Researcher: A phenylalanine lies among the hydrophobic side chains at this largely helical site on an Asp23/Gls24 family envelope stress response protein.

The target sequence is MNKGLINNNFGQVRISGEVIAMYAGLQAVECFGIVGMAAINMRDGLVRLLKRDSLSKGISVNIIDNKVSIDFHVIVSYGVSIMAVSDNLMTSVKYKVEKFSGMQVDKINVFVEGVRVID

The starting minibinder is SDRAEVARRLLARMREIFRRRGNEELLRMVEELQELHRRVPEDDEEGQDEVARRLGRLMRKPTDEEYRLIRDALEEVLIEVMEELREQANQ

Co-folded model of the target and the binder:
């Protein structure tokens, strides 16, 4: 389910769920208030995007009927509004992934797995 | 696989970053990791995970500026790979 085929007016477009997940994760770790995908620091988080296991990355991507659905499992900074962080993440990722992939993003779910103090 | 291709391109970008900045220790480490990655089949998921794990340990050493350059390189690599996939579909 993390790999998909897209049909368009010109034929079939192969879109890799892995590449979309890596891109979405990269955009997510750059969002204010996000400290990683279940990672201790952003440097570890960046490289974990290359791992196969989506649970260790904190990202699941499904492509169904030419639409992208993304689940994020994130760690947020202490003292930030979880609602504001989630809204910003969803808005930013939707825009960037749609531009990046050429597909519509149907749904983004954000699961806050923990809160951590950043020095 | 796309994951293997991204890793290959990222390592190449990192090698050039450290070479240009004169960071000989990290340059050597990247070159060793490139050699390891070359021997891992693209469909060997455990091997690809090992490459990613070693890359993660390497990423603890760069300065903040070097990290930023690597991060930007990864974004560029992802864009390149996606554009190539879309171009293949249009041919």
């Amino acid at each position: 389910m993390n790999k998909g085929l897209i049909n368009n007016n010109f034929g079939q477009v192969r879109i890799s769920g892995e590449v979309i997940a890596m891109y979405a994760g990269l955009q997510a770790v750059e969002c204010f208030g996000i400290v990683g995908m279940a990672a201790i620091n952003m440097r570890d988080g960046l490289v974990r995007l290359l791992k196969r296991d989506s649970l260790s990355k904190g990202i699941s991507v499904n492509i169904i009927d030419n639409k992208v659905s993304i689940d994020f499992h994130v760690i947020v900074s202490y003292g930030v509004s979880i609602m504001a962080v989630s809204d910003n993440l969803m808005t930013s990722v939707k825009y960037k992934v749609e531009k990046f992939s050429g597909m519509q993003v149907d749904k983004i779910n954000v699961f806050v797995e923990g809160v951590r103090v950043i020095d | 696989s796309d994951r293997a291709e991204v890793a290959r391109r990222l390592l190449a970008r990192m090698r050039e970053i450290f070479r240009r900045r004169g960071n000989e220790e990290l340059l050597r480490m990247v070159e060793e990791l490139q050699e390891l990655h070359r021997r891992v089949p693209e469909d060997d998921e455990e091997g690809q995970d090992e490459v990613a794990r070693r890359l993660g340990r390497l990423m603890r050493k760069p300065t903040d500026e070097e990290y930023r350059l690597i991060r930007d390189a990864l974004e560029e690599v992802l864009i390149e790979v996606m554009e190539e996939l879309r171009e293949q579909a249009n041919q």

What kind of evidence do we have?

Modeller: Every structure and outcome here is computed, with no affinity measurement behind it.

Researcher: What do E75F and M82Y do together, in the binder's fourth helix?

Modeller: The modelled interface deteriorates sharply, leaving no reliable placement. Originally, binder Glu75 hydrogen-bonds to target Gln27 and rests against Leu26, while binder Met82 meets target Val19, Ile20, Phe100 and Ser101. Phenylalanine cannot keep that hydrogen bond, but this variant doesn't separate the substitutions.

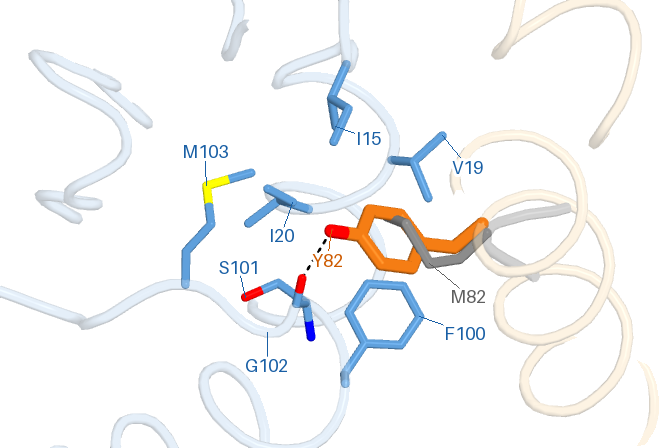
M82Y near target Val19, Ile20 and Phe100, with the old side chain gray, the new one orange and target residues blue. Throughout, dashed lines are the polar contacts of just the one model drawn; the discussion ignores those that don't recur across predictions.

Researcher: And L10W, E75T and A89Y?

Modeller: Predicted binding is reduced. Trp10, in the first helix, reaches target Leu46 and Leu50, and Tyr89 reaches target Val13. However, the shorter Thr75 loses the bond to target Gln27, and binder Leu74 leaves target Leu46. Those losses may outweigh the added packing.

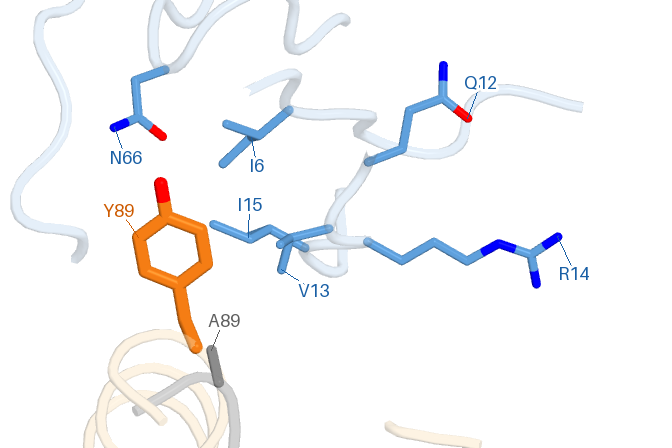
A89Y beside target Gln12 and Val13.

Researcher: What about L78F, in the fourth helix?

Modeller: It is predicted to bind far worse, with no dependable arrangement. Binder Leu78 nestles among target Met22, Tyr23 and Phe100, where a rigid ring probably doesn't fit.

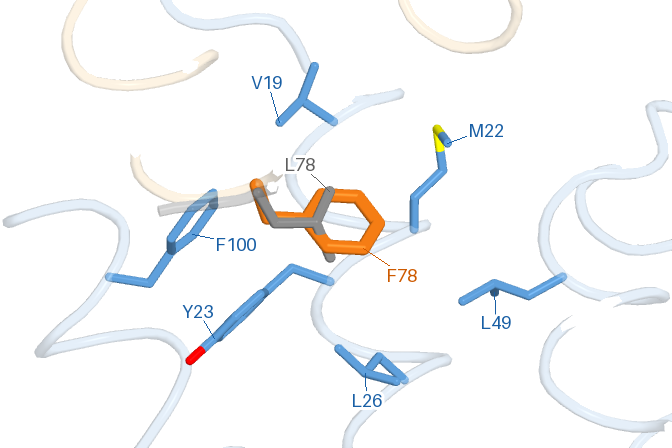
L78F among target Met22, Tyr23 and Phe100.

Researcher: Y67F with R86D, toward opposite ends of that helix?

Modeller: The pair is expected to reduce affinity. Phe67 still lies against target Arg43 and Leu46, but lacks the hydroxyl that bonded to Met42's backbone. Asp86 loses the arginine's bond to the backbone of target Phe100. Either loss could matter.

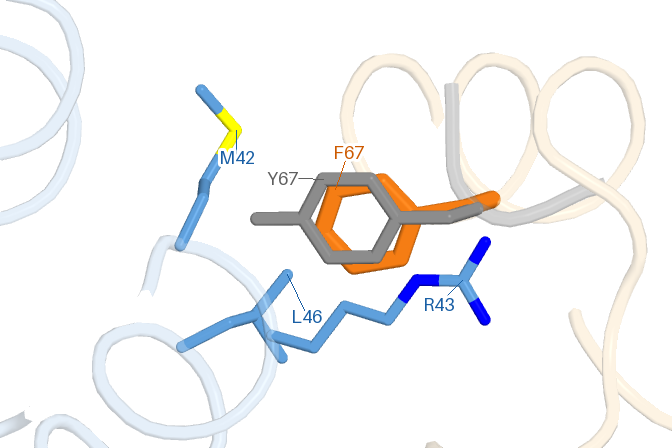
Y67F beside target Met42, Arg43 and Leu46.

Researcher: How do L10M, K61E and R86P fare?

Modeller: Predicted binding is greatly reduced, and the placement becomes uncertain. Binder Leu10 and Lys61 only graze target Leu50 and Arg43, respectively. Proline removes Arg86's hydrogen bond and could distort the fourth helix, though its share is unknown.

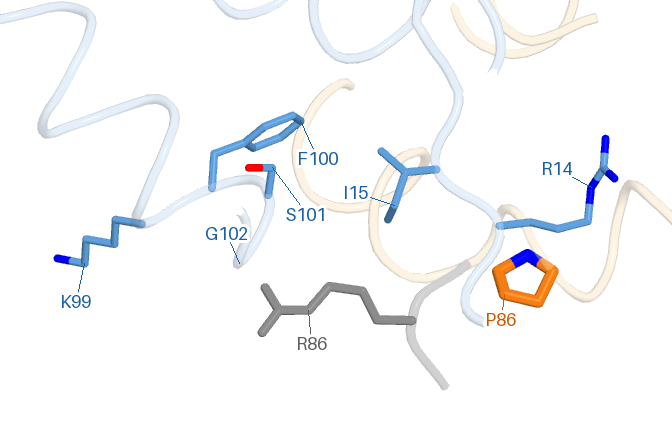
R86P near target Phe100, with the variant laid onto the earlier design's pose.

Researcher: And L10K with R60M?

Modeller: This variant is predicted to bind much worse, with no trustworthy complex. Binder Leu10 only brushes target Leu50, as third-helix Arg60 does target Arg43 and Asp44. Such light contacts don't explain the result.

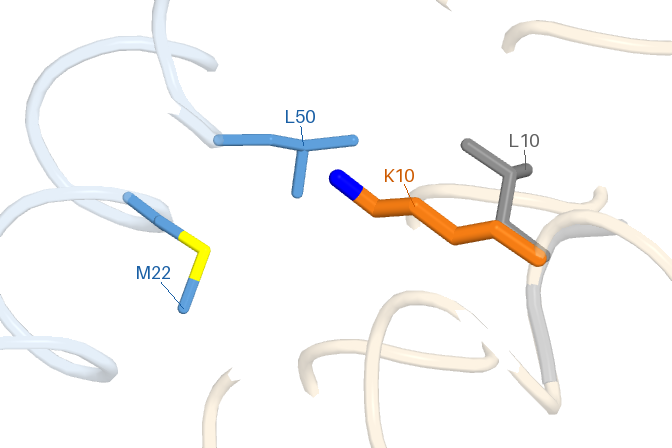
L10K near target Met22 and Leu50, with the variant laid onto the earlier design's pose.

Researcher: What does M82Y do alone?

Modeller: The modelled interface improves, making this the running best. Tyr82 keeps methionine's contacts with target Ile20, Phe100 and Ser101 and adds a hydrogen bond to Ser101's backbone. Binder Leu78 and Leu85 take over at target Val19, and binder Ala89 bonds to target Asn8, though Arg86 loses its bond. A ring with a polar tip seems to suit this spot, which points to E75F as the earlier pair's problem.

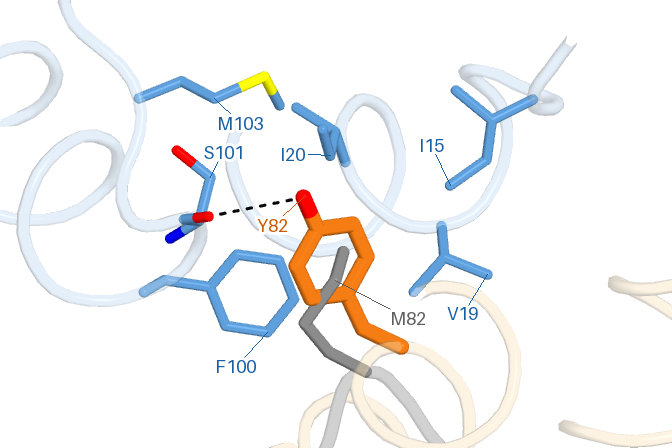
M82Y beside target Ile20, Phe100 and Ser101.

Researcher: From there, what about Y67M and Y82H?

Modeller: They are expected to reduce affinity substantially. Met67 keeps target Arg43 but loses Leu46 and the bond to Met42. His82 bonds to the backbone of target Phe100 instead of Ser101 and leaves Ile20. Both replacements appear to cover less hydrophobic surface.

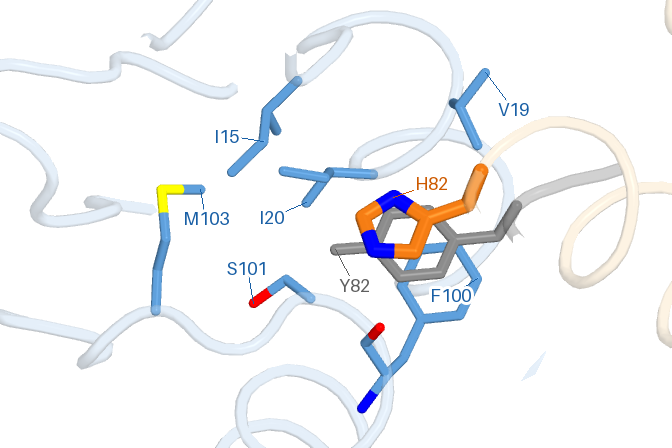
Y82H near target Ile20, Phe100 and Ser101.

Researcher: A52Y, in the third helix?

Modeller: It is predicted to bind worse. Tyrosine contacts target Leu50, as alanine already does, while binder Val6 leaves target Met22 and binder Arg71 leaves target Leu46. The ring may nudge the binder aside without gaining a partner.

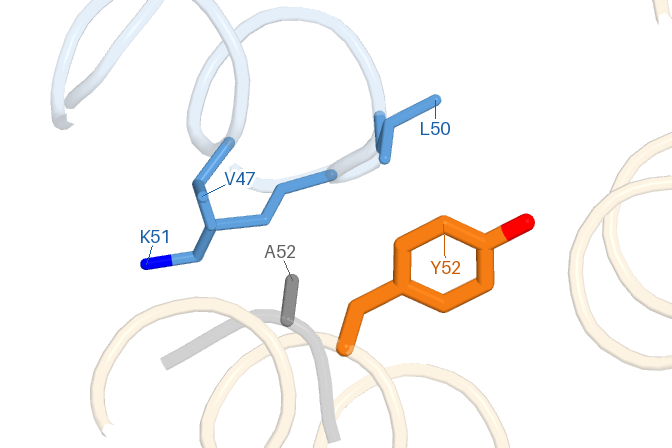
A52Y near target Val47, Leu50 and Lys51.

Researcher: How about G56A with L74F?

Modeller: Predicted binding is improved, and both carry forward. Third-helix Ala56, like the glycine, only skims target Val47. Fourth-helix Phe74 keeps target Leu26 and Leu46 and extends to Leu49 and Leu50. Binder Arg71 gains a bond to target Gln27, while contacts from binder Glu45 and Asp49 to target Arg52 disappear. Filling the leucine patch plausibly helps, but alanine could also steady its helix.

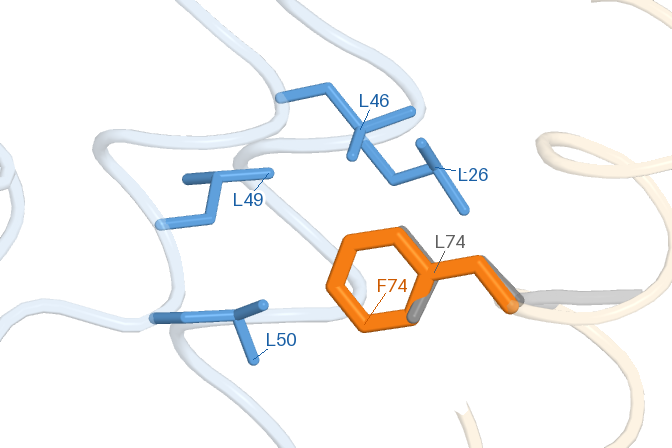
L74F among target Leu26, Leu46, Leu49 and Leu50.

Researcher: And L55M, in the third helix?

Modeller: The modelled interface deteriorates. Methionine retains leucine's contact with target Val47 and adds Leu50, so the contacts don't account for the decline.

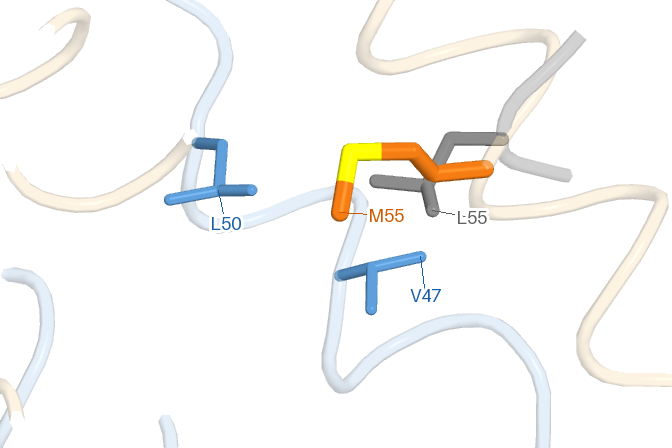
L55M beside target Val47 and Leu50.

Researcher: What happens with D2Y, at the start of the first helix?

Modeller: Predicted binding is sharply reduced. Binder Asp2 touches target Ile15 and Val19 and sits near the like-charged Glu18. Tyrosine gives up Ile15 but hydrogen-bonds to Glu18 and reaches Met22, and salt bridges form with target Arg52. These apparently favorable changes leave the outcome unexplained.

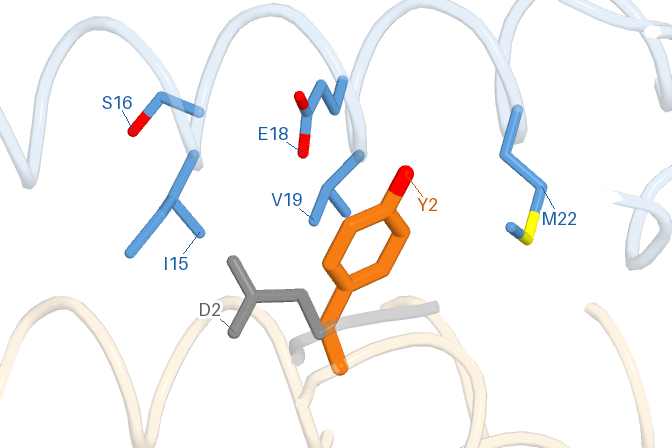
D2Y near target Glu18, Val19 and Met22.

Researcher: What about E75L?

Modeller: It is predicted to bind far worse, with no reliable placement. In the running best, Glu75 lies against target Tyr23 and hydrogen-bonds to it, which leucine cannot do. Together with the phenylalanine and threonine variants, this suggests a need for a long polar side chain.

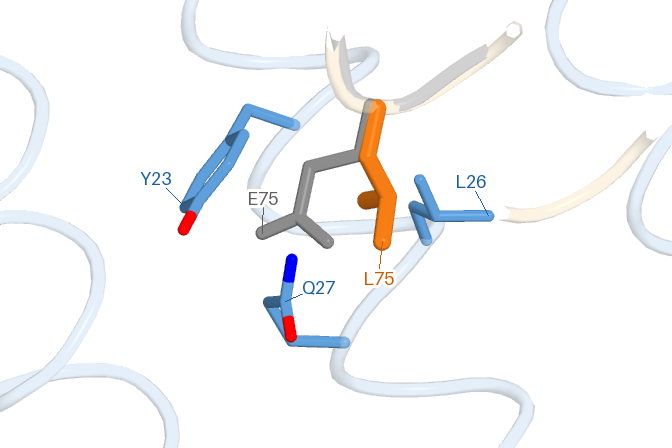
E75L near target Tyr23 and Gln27, with the variant laid onto the earlier design's pose.

Researcher: And A52L, R71Y and E84D together?

Modeller: They are expected to enhance affinity, and all join the running best. Leu52 settles against target Val47, Leu50 and Lys51, perhaps fitting where tyrosine doesn't. Fourth-helix Tyr71 trades arginine's salt bridge with target Glu30 and bond to Gln27 for a bond to Leu26's backbone, while still lying against Leu26 and Glu30. Position 84 has no persistent target contact either way. No single substitution can be credited.

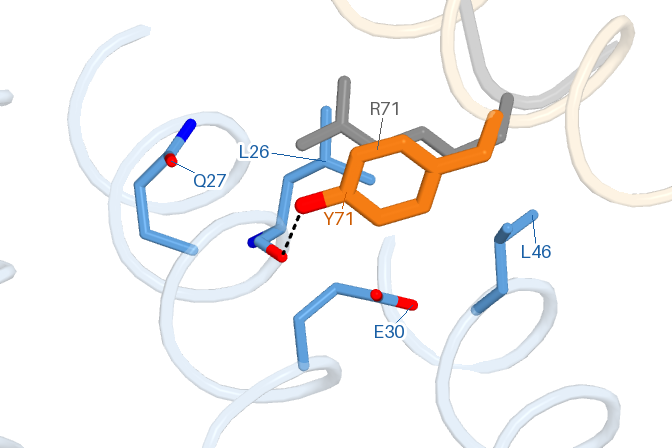
R71Y beside target Leu26, Gln27 and Glu30.

Researcher: What does L78W do?

Modeller: The modelled interface deteriorates severely, with no credible arrangement. Binder Leu78 now sits among target Met22, Tyr23, Leu26 and Phe100. As with phenylalanine, the ring is probably too bulky.

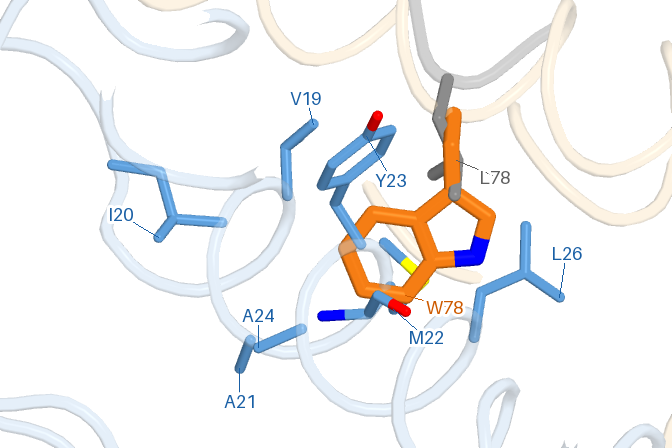
L78W near target Met22, Tyr23 and Leu26, with the variant laid onto the earlier design's pose.

Researcher: And L55Y with Y82I?

Modeller: This variant is predicted to bind much worse. Tyr55 adds target Leu50 and a bond to Leu46's backbone, but binder Leu52 leaves target Val47. Ile82 keeps only target Ile15 and Phe100, losing Val19, Ile20 and the Ser101 bond. That loss is a likely contributor, though it isn't isolated.

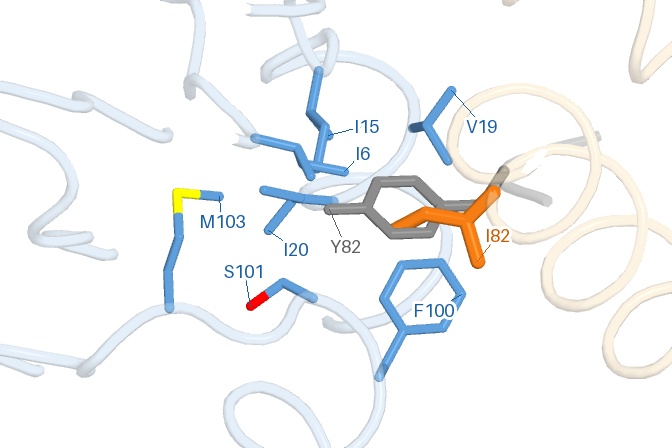
Y82I near target Ile15, Phe100 and Ser101.

Researcher: Which design is best overall?

Modeller: The one carrying A52L, G56A, R71Y, L74F, M82Y and E84D. It is predicted to bind far better than the start, with a confidently modelled interface.

Its sequence is SDRAEVARRLLARMREIFRRRGNEELLRMVEELQELHRRVPEDDEEGQDEVLRRLARLMRKPTDEEYRLIYDAFEEVLIEVYEDLREQANQ

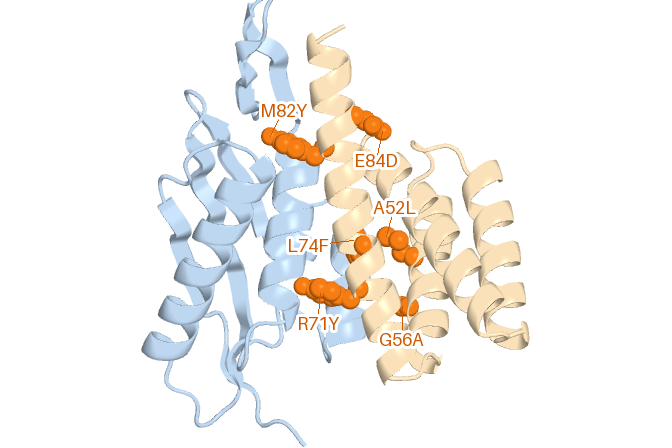
The final complex, with the target pale blue, the binder pale orange and side chains that differ from the start as orange spheres.

Researcher: What does this target want from a binder?

Modeller: The predictions favor a helix matching side-chain shape to the hydrophobic surface. Binder Tyr82 covers target Ile20 and Phe100 while bonding to Ser101's backbone, and Leu78 fits beside target Met22 and Tyr23. Binder Phe74 spans the target's leucine patch, binder Leu52 and Leu55 meet target Val47, and binder Tyr71 bonds to target Leu26, although the evidence for 52, 71 and 74 comes from combined substitutions.

They also favor keeping binder Glu75 against target Tyr23, and binder Tyr67 and Asp64 beside target Arg43. They argue against rings at binder positions 78, 52 and 2, a nonpolar residue at 75, and replacing Leu55 merely to add contacts.